# Mutating an antibody Fv against ParE

The target is the plasmid stabilization system protein ParE from Prolixibacter: MTQRKVILTPKAENEFSQLRKFLSGEWSPRVGTNLERKIDWLLEELVQNPESFPTTTSGDYHVARPGRTTSVFFTFDDREICIQSIVDTRLNPKVNNS

The starting Fv, with each chain numbered sequentially: VH: QVQLQESGPGLVAPSQSLSITCTVSGFSLKKADVNWVRQPPGKGLEWLGMIISNDDTYYNSALKSRLSISKDNSKSQVFLKMNSLHTDDTARYYCARDNDYEEPYWGQGTTVTVSS VL: DIVLTQSPASLSASVGETVTITCRASGNIYRDLAWYQQKQGKSPQLLVYYAAFTQDGVPSRFSGSGSGTQYSLKINSLQPDDFGSYYCQHLSHDSDTFGGGTKLEIK

In silico complex, binder last:
């Protein structure tokens, strides 16, 4: 094996699909396209150097942040990189305290 | 059309406070991340901080103790306050909308001179 | 905190030449790097985002490249309108940083 493969859990696939649809519809098609491009480039980096990404406090996951609002949680072993979750604060906003 | 415009005091004495208002139009601050950036005369760009769509704020660590950013969504205004001014704070101050995965929009900037 | 070191600080070149400006990050920024152009007396304008994607309306003679800690902006066949300052930028979830800038003067 010269290269790990990248897989997404069903949860991560659904979250990414929802995020693409949300950003494309509620913000703009260009925002959705740019998210896809940024994620594709992130996956290239994950394949090469997954251990260089910081871990969560619990140590259960590594975290990549392709944008300020987007977090990608993943695990990996010698053979695979598994994308466990993709979340975005714009899709799941906090209560506004302004 | 997306627009941002900064309004500030022009001239301020050292040790006083700076207040700058960024007035926006063409978009909702509830769907925007707004950054503050300054540029001293003849020098480079320096990020000051930001307020994002959910009202969280983040600041340049070197300046954090002197900075405060807030907004009023209903007035379409973002506010920058900087305390304890020094002459080194003389700069052109910009606000910019820089949402993830969108093109950024910058104001024209406003010049603030800190001098006695 | 990520520090961006930009080089050269200034550069003179003739119309028609090709120039390259570099930006080195203090740690891996995973292609999250933008390039801005600022003409005298104007606000900064985005040229490149995500290291290599050219913003709509930017001439094709501008191109970005790089990964990891090393990034470049290339300007082919310089035009008189290209003079000004250039900045690299990295935006993270809780901070932003700019390189020190490169002043490009046309001979």
């Amino acid at each position: 094996m010269t290269q790990r493969k990248v897989i997404l859990t069903p949860k991560a696939e659904n979250e990414f699909s929802q995020l693409r649809k949300f950003l494309s519809g509620e913000w703009s098609p260009r925002v959705g396209t740019n998210l896809e491009r940024k994620i594709d480039w992130l996956l290239e980096e994950l394949v090469q150097n997954p251990e260089s990404f910081p871990t969560t406090t619990s140590g259960d996951y590594h975290v990549a942040r392709p944008g300020r609002t987007t977090s990608v949680f993943f695990t990996f072993d010698d053979r695979e990189i598994c994308i466990q979750s993709i979340v975005d604060t714009r899709l799941n906003p906090k209560v506004n305290n302004s | 059309q997306v627009q941002l415009q900064e309004s500030g005091p022009g001239l301020v004495a050292p040790s006083q406070s700076l207040s700058i208002t960024c007035t926006v139009s063409g978009f909702s601050l509830k769907k925007a991340d707004v950054n503050w950036v300054r540029q001293p005369p003849g020098k480079g760009l320096e990020w000051l901080g930001m307020i994002i769509s959910n009202d969280d704020t983040y600041y340049n660590s070197a300046l954090k103790s002197r900075l405060s950013i807030s907004k009023d969504n209903s007035k379409s205004q973002v506010f920058l306050k900087m305390n304890s001014l020094h002459t080194d704070d003389t700069a052109r101050y910009y606000c910019a909308r820089d949402n993830d995965y969108e093109e950024p929009y910058w104001g024209q900037g406003t010049t603030v001179t800190v001098s006695s | 905190d990520i520090v961006l070191t930009q080089s050269p600080a200034s550069l003179s070149a003739s119309v028609g030449e090709t120039v390259t400006i570099t930006c080195r990050a203090s740690g891996n920024i995973y292609r999250d790097l933008a390039w801005y152009q600022q003409k005298q007396g104007k606000s900064p304008q985005l040229l490149v985002y995500y290291a290599a994607f050219t913003q709509d309306g930017v001439p094709s003679r501008f191109s970005g490249s790089g990964s990891g800690t090393q990034y470049s902006l290339k300007i082919n066949s310089l035009q008189p309108d290209d003079f000004g300052s250039y900045y690299c930028q990295h935006l993270s979830h809780d901070s932003d940083t700019f390189g020190g800038g490169t002043k490009l003067e046309i001979k």

None of these binders has been made or assayed, so every structure and binding effect is a prediction.

## Mutant 1

We put asparagine in place of heavy Ser53, glutamine in place of heavy Tyr101 and lysine in place of light Tyr30. The serine grazes target Arg90, and the light tyrosine rests on target Phe53. The heavy tyrosine lies against target Val31, Asn34, Leu35 and Lys38, hydrogen-bonding to Thr70 and, through its backbone, to Asn34.

For this binder, the combination is predicted to hinder binding severely. No reliable pose emerges to explain why, though losing two aromatic contacts at once may contribute.

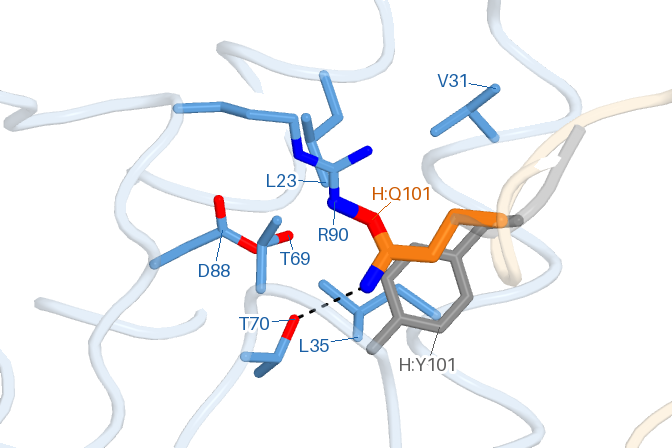
Glutamine (orange) in place of heavy Tyr101 (gray), with target residues (blue) including Val31, Leu35 and Thr70. These views use one predicted model apiece and draw its polar contacts as dashes; the discussion ignores those that don't recur across predictions.

## Mutant 2

Again from the start, we try glycine in place of heavy Tyr101, leucine in place of light Arg31 and glutamate in place of light His93. The arginine touches target Trp41 and pairs with Glu45, while the histidine meets target Arg65 and Arg68.

The predicted effect on binding is detrimental. The complex is too uncertain to show new contacts, and no one mutation can be blamed.

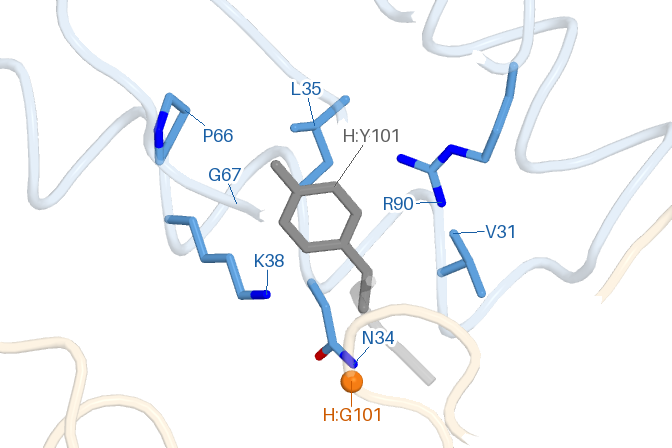
Glycine in place of heavy Tyr101, near target Val31, Asn34, Leu35 and Lys38.

## Mutant 3

This mutant has glutamate in place of heavy Asp55, leucine in place of heavy Tyr101 and arginine in place of light Tyr30. The aspartate has no lasting contact; the tyrosines cover the target's Val31 helix and Phe53, respectively.

In the model, these mutations leave the binder about as sticky as before. The leucine only brushes target Asn34, and the glutamate stays free. The arginine keeps the target Phe53 contact, hydrogen-bonds to Ser52 and takes over the Glu45 salt bridge from light Arg31. Gains and losses may cancel, and we keep the starting design.

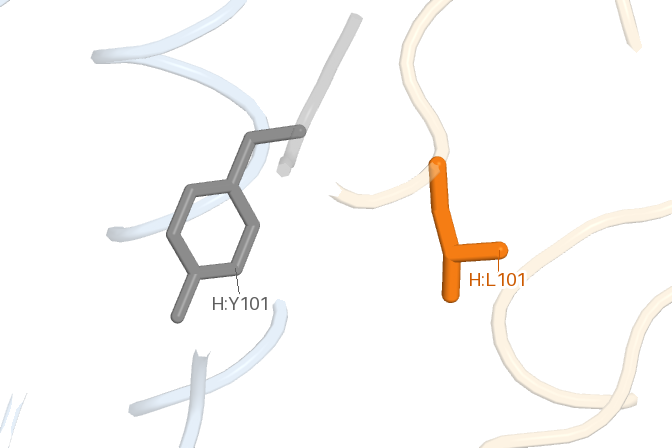
Leucine in place of heavy Tyr101, with the old binder overlaid on the new pose and no target residue near enough to draw.

## Mutant 4

Here leucine in place of heavy Tyr101 accompanies serine in place of heavy Asn54, which skims target Lys94.

For this binder, the pair is predicted to be binding-neutral, and it is not retained. The serine skims target Pro93. This time the leucine covers the same helical patch as the tyrosine and reaches target Arg90, without the Thr70 hydrogen bond. Apparently neither ring nor hydroxyl is essential here.

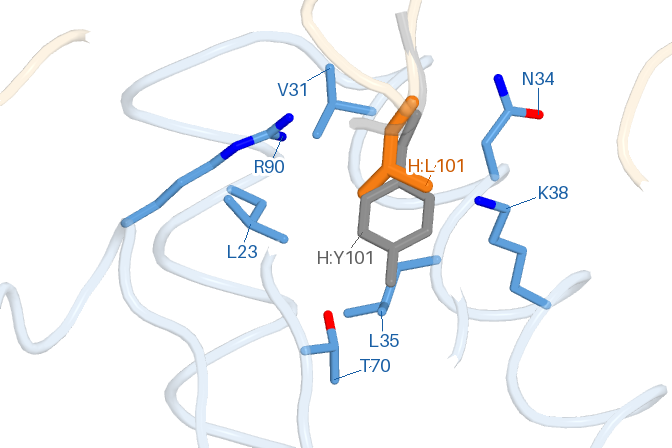
Leucine in place of heavy Tyr101, near target Val31, Asn34, Leu35, Lys38 and Arg90.

## Mutant 5

Next come threonine in place of heavy Tyr101 and valine in place of light Arg31. The old residues touch one target helix, the tyrosine from Val31 to Lys38 and the arginine at Trp41 and Glu45.

The computed effect on binding is unfavorable. Both replacements have less reach, but without a trustworthy pose the cause stays open.

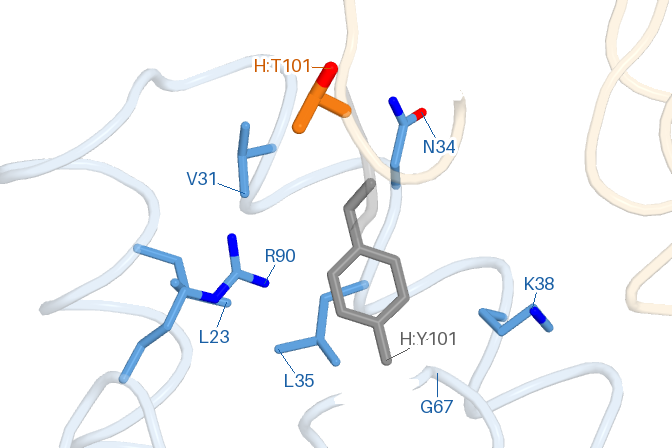
Threonine in place of heavy Tyr101, overlaid on the earlier pose near target Val31, Asn34 and Lys38.

## Mutant 6

We put arginine in place of heavy Ala32, glutamate in place of heavy Asp55 and glutamate in place of light Ser92. The alanine and serine just reach target Trp27 and Arg68, respectively; the aspartate has no stable partner.

These mutations are expected to render the binder less sticky. No dependable pose is found, so crowding at the two small positions is only a guess.

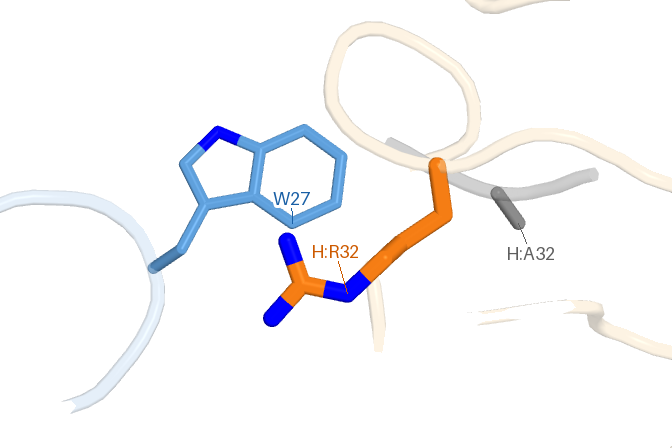
Arginine in place of heavy Ala32, beside target Trp27.

## Mutant 7

Now we try glutamate in place of heavy Tyr101 and leucine in place of light Thr54. The tyrosine lies along the target helix bearing Lys38, and the threonine makes no persistent contact.

For this binder, the pair is predicted to help binding, giving a new best design so far. The glutamate keeps contact with target Val31 and Asn34 and forms salt bridges to Lys38 and Arg90. The leucine stays clear of the target. Charge pairing is a plausible reason, but neither mutation is tested alone, and other contacts rearrange: light Gln55, for instance, gains a hydrogen bond to target Arg30.

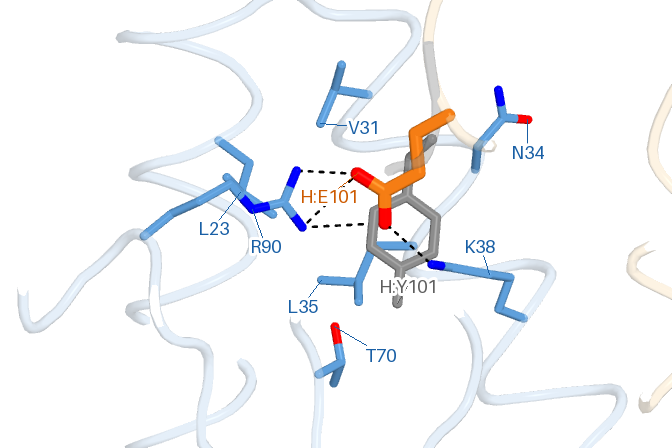
Glutamate in place of heavy Tyr101, near target Val31, Asn34, Lys38 and Arg90.

## Mutant 8

Building on mutant 7, we put asparagine in place of heavy Asp100, leucine in place of light Arg31 and asparagine in place of light Asp32. In that design, the heavy aspartate pairs with target Lys38, and the arginine touches target Trp41 and pairs with Glu44. The light aspartate grazes target Lys38 and Gly67.

The predicted effect on binding is favorable, and all three mutations carry forward. Heavy Asn100 has no steady partner, light Leu31 still meets target Trp41, and light Asn32 hydrogen-bonds to the backbone of target Arg65 and Gly67. Heavy Asp98 gains a salt bridge to target Arg68. An amide can donate hydrogen bonds where a carboxylate cannot, which may help offset the two lost salt bridges.

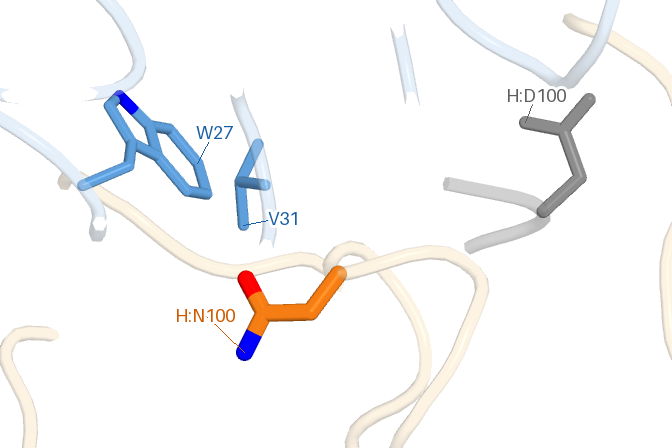
Asparagine in place of heavy Asp100, with the old binder overlaid on the new pose near target Trp27 and Val31.

## Mutant 9

This mutant has arginine in place of light Tyr30 and tyrosine in place of light Phe53. The old tyrosine bonds to the target Ser52 backbone and lies on target Phe53 and Pro54. Light Phe53 sits against target Arg37, Lys38 and Trp41.

In the model, the pair renders the binder much less sticky than mutant 8. The arginine still engages target Ser52 and Phe53, and the new tyrosine hydrogen-bonds to target Trp41 but leaves Lys38. Light Tyr49 loses target Asn34. Since mutant 3 tolerates this arginine, the added hydroxyl may be disturbing nearby packing, although the backgrounds differ.

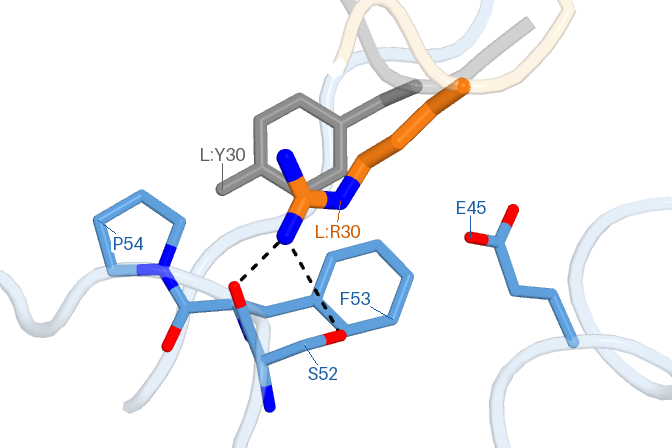
Arginine in place of light Tyr30, near target Glu45, Ser52, Phe53 and Pro54.

## Mutant 10

We try serine in place of heavy Asp56, leucine in place of light Tyr30 and serine in place of light Tyr50. The aspartate pairs with target Lys94. Light Tyr30 holds the target's Ser52 loop, and light Tyr50 nestles against target Lys38, Trp41 and Pro66.

For this binder, the set is predicted to hinder binding greatly. The pose shifts, both serines make only glancing contacts, and the leucine retains just target Phe53. Lost aromatic packing and lost polar bonds probably both contribute.

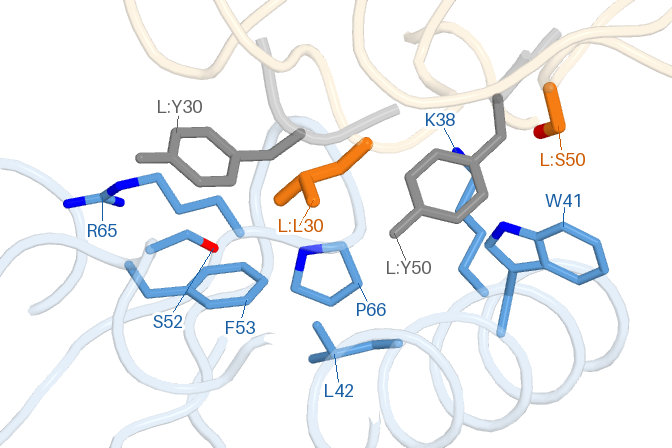
Leucine in place of light Tyr30 and serine in place of light Tyr50, near target Lys38, Trp41, Phe53 and Pro66.

## Mutant 11

Next are arginine in place of light Tyr49 and asparagine in place of light Tyr50. The first tyrosine, a framework residue, hydrogen-bonds to target Asn34 and Arg37; the second covers target Lys38, Trp41 and Pro66.

The computed effect on binding is strongly detrimental. The arginine finds no lasting partner, and the asparagine keeps only target Trp41. A positive charge likely suits this basic stretch poorly, and a small amide offers less packing surface than a ring.

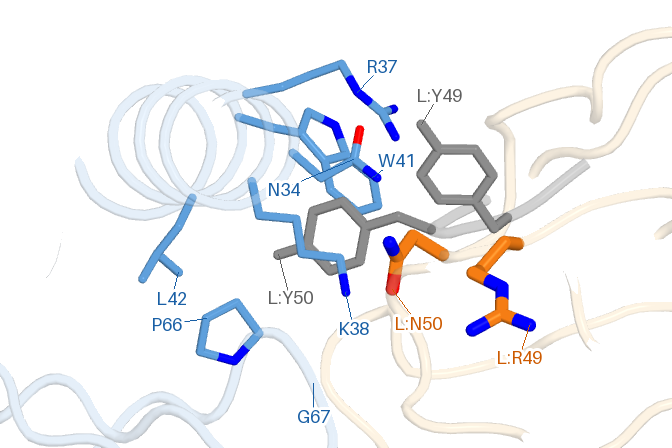
Arginine in place of light Tyr49 and asparagine in place of light Tyr50, near target Asn34, Arg37, Lys38 and Trp41.

## Mutant 12

We put tryptophan in place of heavy Lys31, valine in place of light Tyr30 and aspartate in place of light Leu91. The lysine pairs with target Glu26 and leans on Trp27. The tyrosine holds the target's Ser52 loop, and the leucine touches target Arg68.

These mutations are expected to render the binder far less sticky. The tryptophan makes no stable contact, and the valine keeps only target Phe53. The aspartate touches target Arg68 without a salt bridge, while heavy Met50 loses its packing there and light Asp96 its ion pair. The cost may be spread over all three sites.

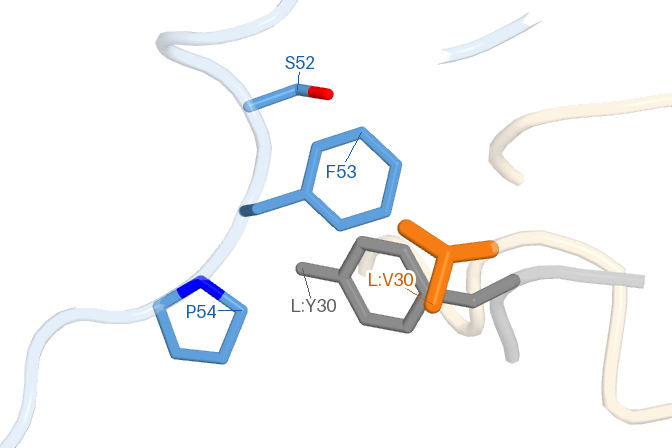
Valine in place of light Tyr30, near target Ser52, Phe53 and Pro54.

## Mutant 13

Here we have phenylalanine in place of heavy Lys31 and tyrosine in place of heavy Asn54. The lysine engages target Glu26 and Trp27, and the asparagine target Pro93 and Lys94.

For this binder, the pair is predicted to hinder binding sharply. The phenylalanine rests on target Phe22 and Glu26, and the tyrosine on target Pro93. Light Asp96 again loses its salt bridge to target Arg68. The larger rings may unsettle the fit, but other contacts are gained, so the size of the drop is unexplained.

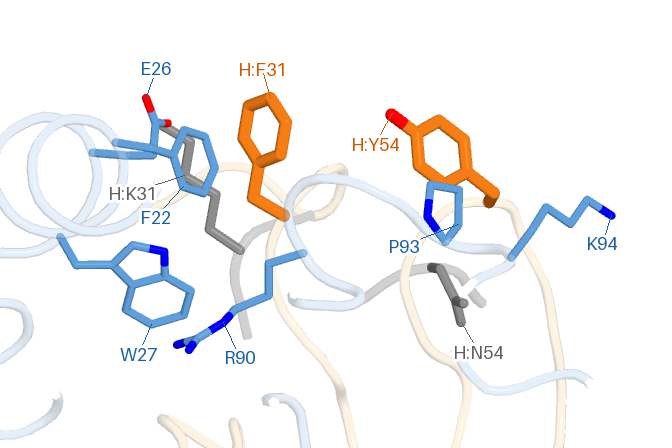
Phenylalanine in place of heavy Lys31 and tyrosine in place of heavy Asn54, near target Phe22, Glu26, Trp27 and Pro93.

## Mutant 14

We try aspartate in place of light Asn32, tyrosine in place of light Phe53 and asparagine in place of light Ser92. The old asparagine bonds to the backbone of target Arg65 and Gly67. The phenylalanine covers target Arg37, Lys38 and Trp41, and the serine's backbone bonds to target Arg68.

The predicted effect on binding is highly unfavorable, with no reliable pose to inspect. Losing the amide donor and repeating the hydroxyl of mutant 9 are both plausible causes.

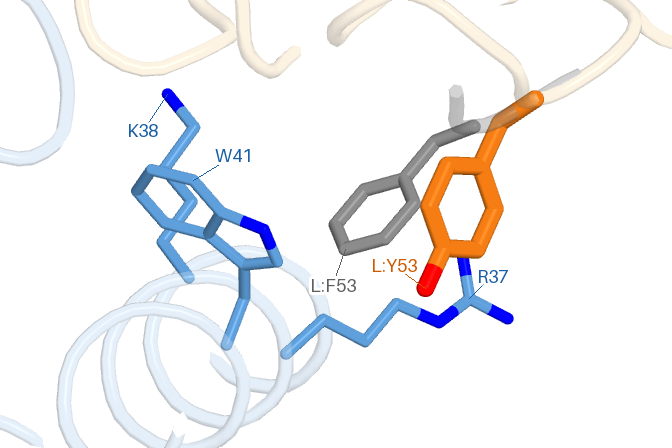
Tyrosine in place of light Phe53, near target Arg37, Lys38 and Trp41.

## Mutant 15

This mutant carries tryptophan in place of heavy Lys31, leucine in place of heavy Asp55 and tryptophan in place of light Ser92. The lysine engages target Glu26 and Trp27, the aspartate grazes target Asn96, and the serine's backbone bonds to target Arg68.

In the model, the set renders the binder much less sticky. Heavy Trp31 meets target Pro93 instead, and the leucine makes only faint contacts. Light Trp92 keeps the backbone bond and adds packing on target Arg65. Bulk at heavy position 31 is a recurring suspect, though not an isolated one.

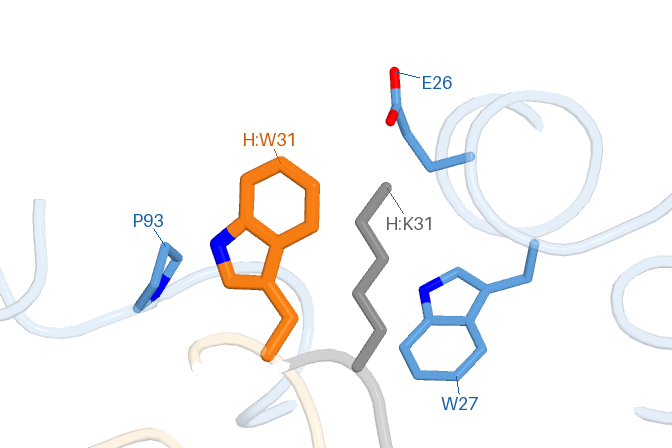
Tryptophan in place of heavy Lys31, with target Glu26, Trp27 and Pro93.

## Mutant 16

Still from mutant 8, we put serine in place of heavy Lys31, phenylalanine in place of heavy Ile52 and glycine in place of heavy Glu101. The lysine pairs with target Glu26 and the glutamate with target Lys38 and Arg90; the isoleucine has no regular contact.

For this binder, the combination is predicted to help binding, and it is kept. The serine touches target Phe22, the phenylalanine lies against target Arg68 and Thr69, and the glycine has no steady contact. Heavy Arg97, Asn99 and Asn100 gain contacts with target Trp27, Arg90 and Gly67, respectively. A ring against arginine and a more flexible loop may together outweigh the lost salt bridges.

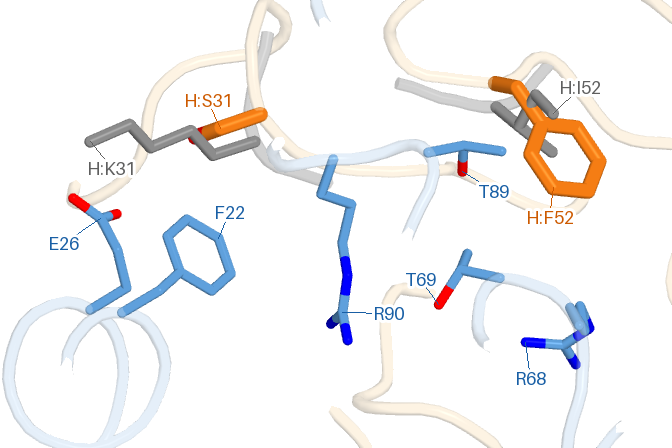
Serine in place of heavy Lys31 and phenylalanine in place of heavy Ile52, with the old binder overlaid on the new pose near target Phe22, Glu26, Arg68 and Thr69.

## What the predictions favor

Mutant 16 is the best overall, predicted to bind far better than the start: VH: QVQLQESGPGLVAPSQSLSITCTVSGFSLKSADVNWVRQPPGKGLEWLGMIFSNDDTYYNSALKSRLSISKDNSKSQVFLKMNSLHTDDTARYYCARDNNGEEPYWGQGTTVTVSS VL: DIVLTQSPASLSASVGETVTITCRASGNIYLNLAWYQQKQGKSPQLLVYYAAFLQDGVPSRFSGSGSGTQYSLKINSLQPDDFGSYYCQHLSHDSDTFGGGTKLEIK

It carries heavy Ser31, Phe52, Asn100 and Gly101, with light Leu31, Asn32 and Leu54.

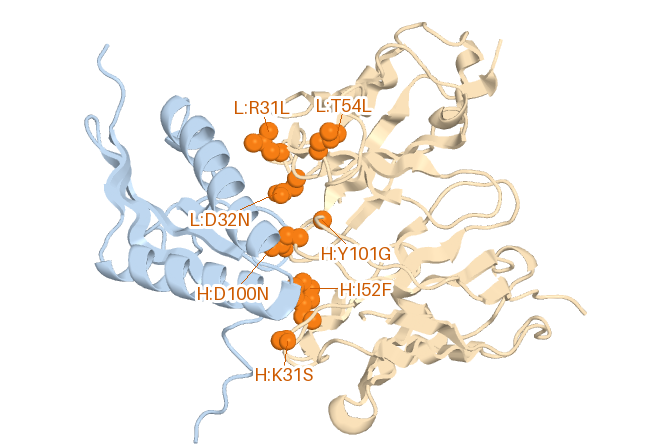
The whole final complex, with the target pale blue, the binder pale orange and side chains that differ from the start as orange spheres.

Because every mutant combines mutations, preferences at single positions are inferences. The confidently modelled final interface favors enclosing target Arg68, with acids at heavy 33, heavy 98 and light 96, and nonpolar packing from heavy Met50, heavy Phe52 and light Leu91. The surrounding target stretch, Arg65 to Thr70, suits hydrogen-bonding amides at light 32 and heavy 100.

Along the target helix from Asn34 to Trp41, the predictions favor the aromatic side chains of light Tyr49, Tyr50 and Phe53. Light Tyr30 supplies a ring and a hydrogen bond at target Phe53 and Ser52, and light Asp56 pairs with target Arg30. Heavy Arg97, Asn99, Glu103 and Tyr105 gather around target Trp27.

Heavy position 101 accepts tyrosine, leucine, glutamate or glycine depending on the accompanying mutations, and its salt bridges appear expendable. The predictions disfavor mutants with large aromatics at heavy 31, aliphatic residues at light 30, tyrosine at light 53, or the rings removed from light 49 and 50.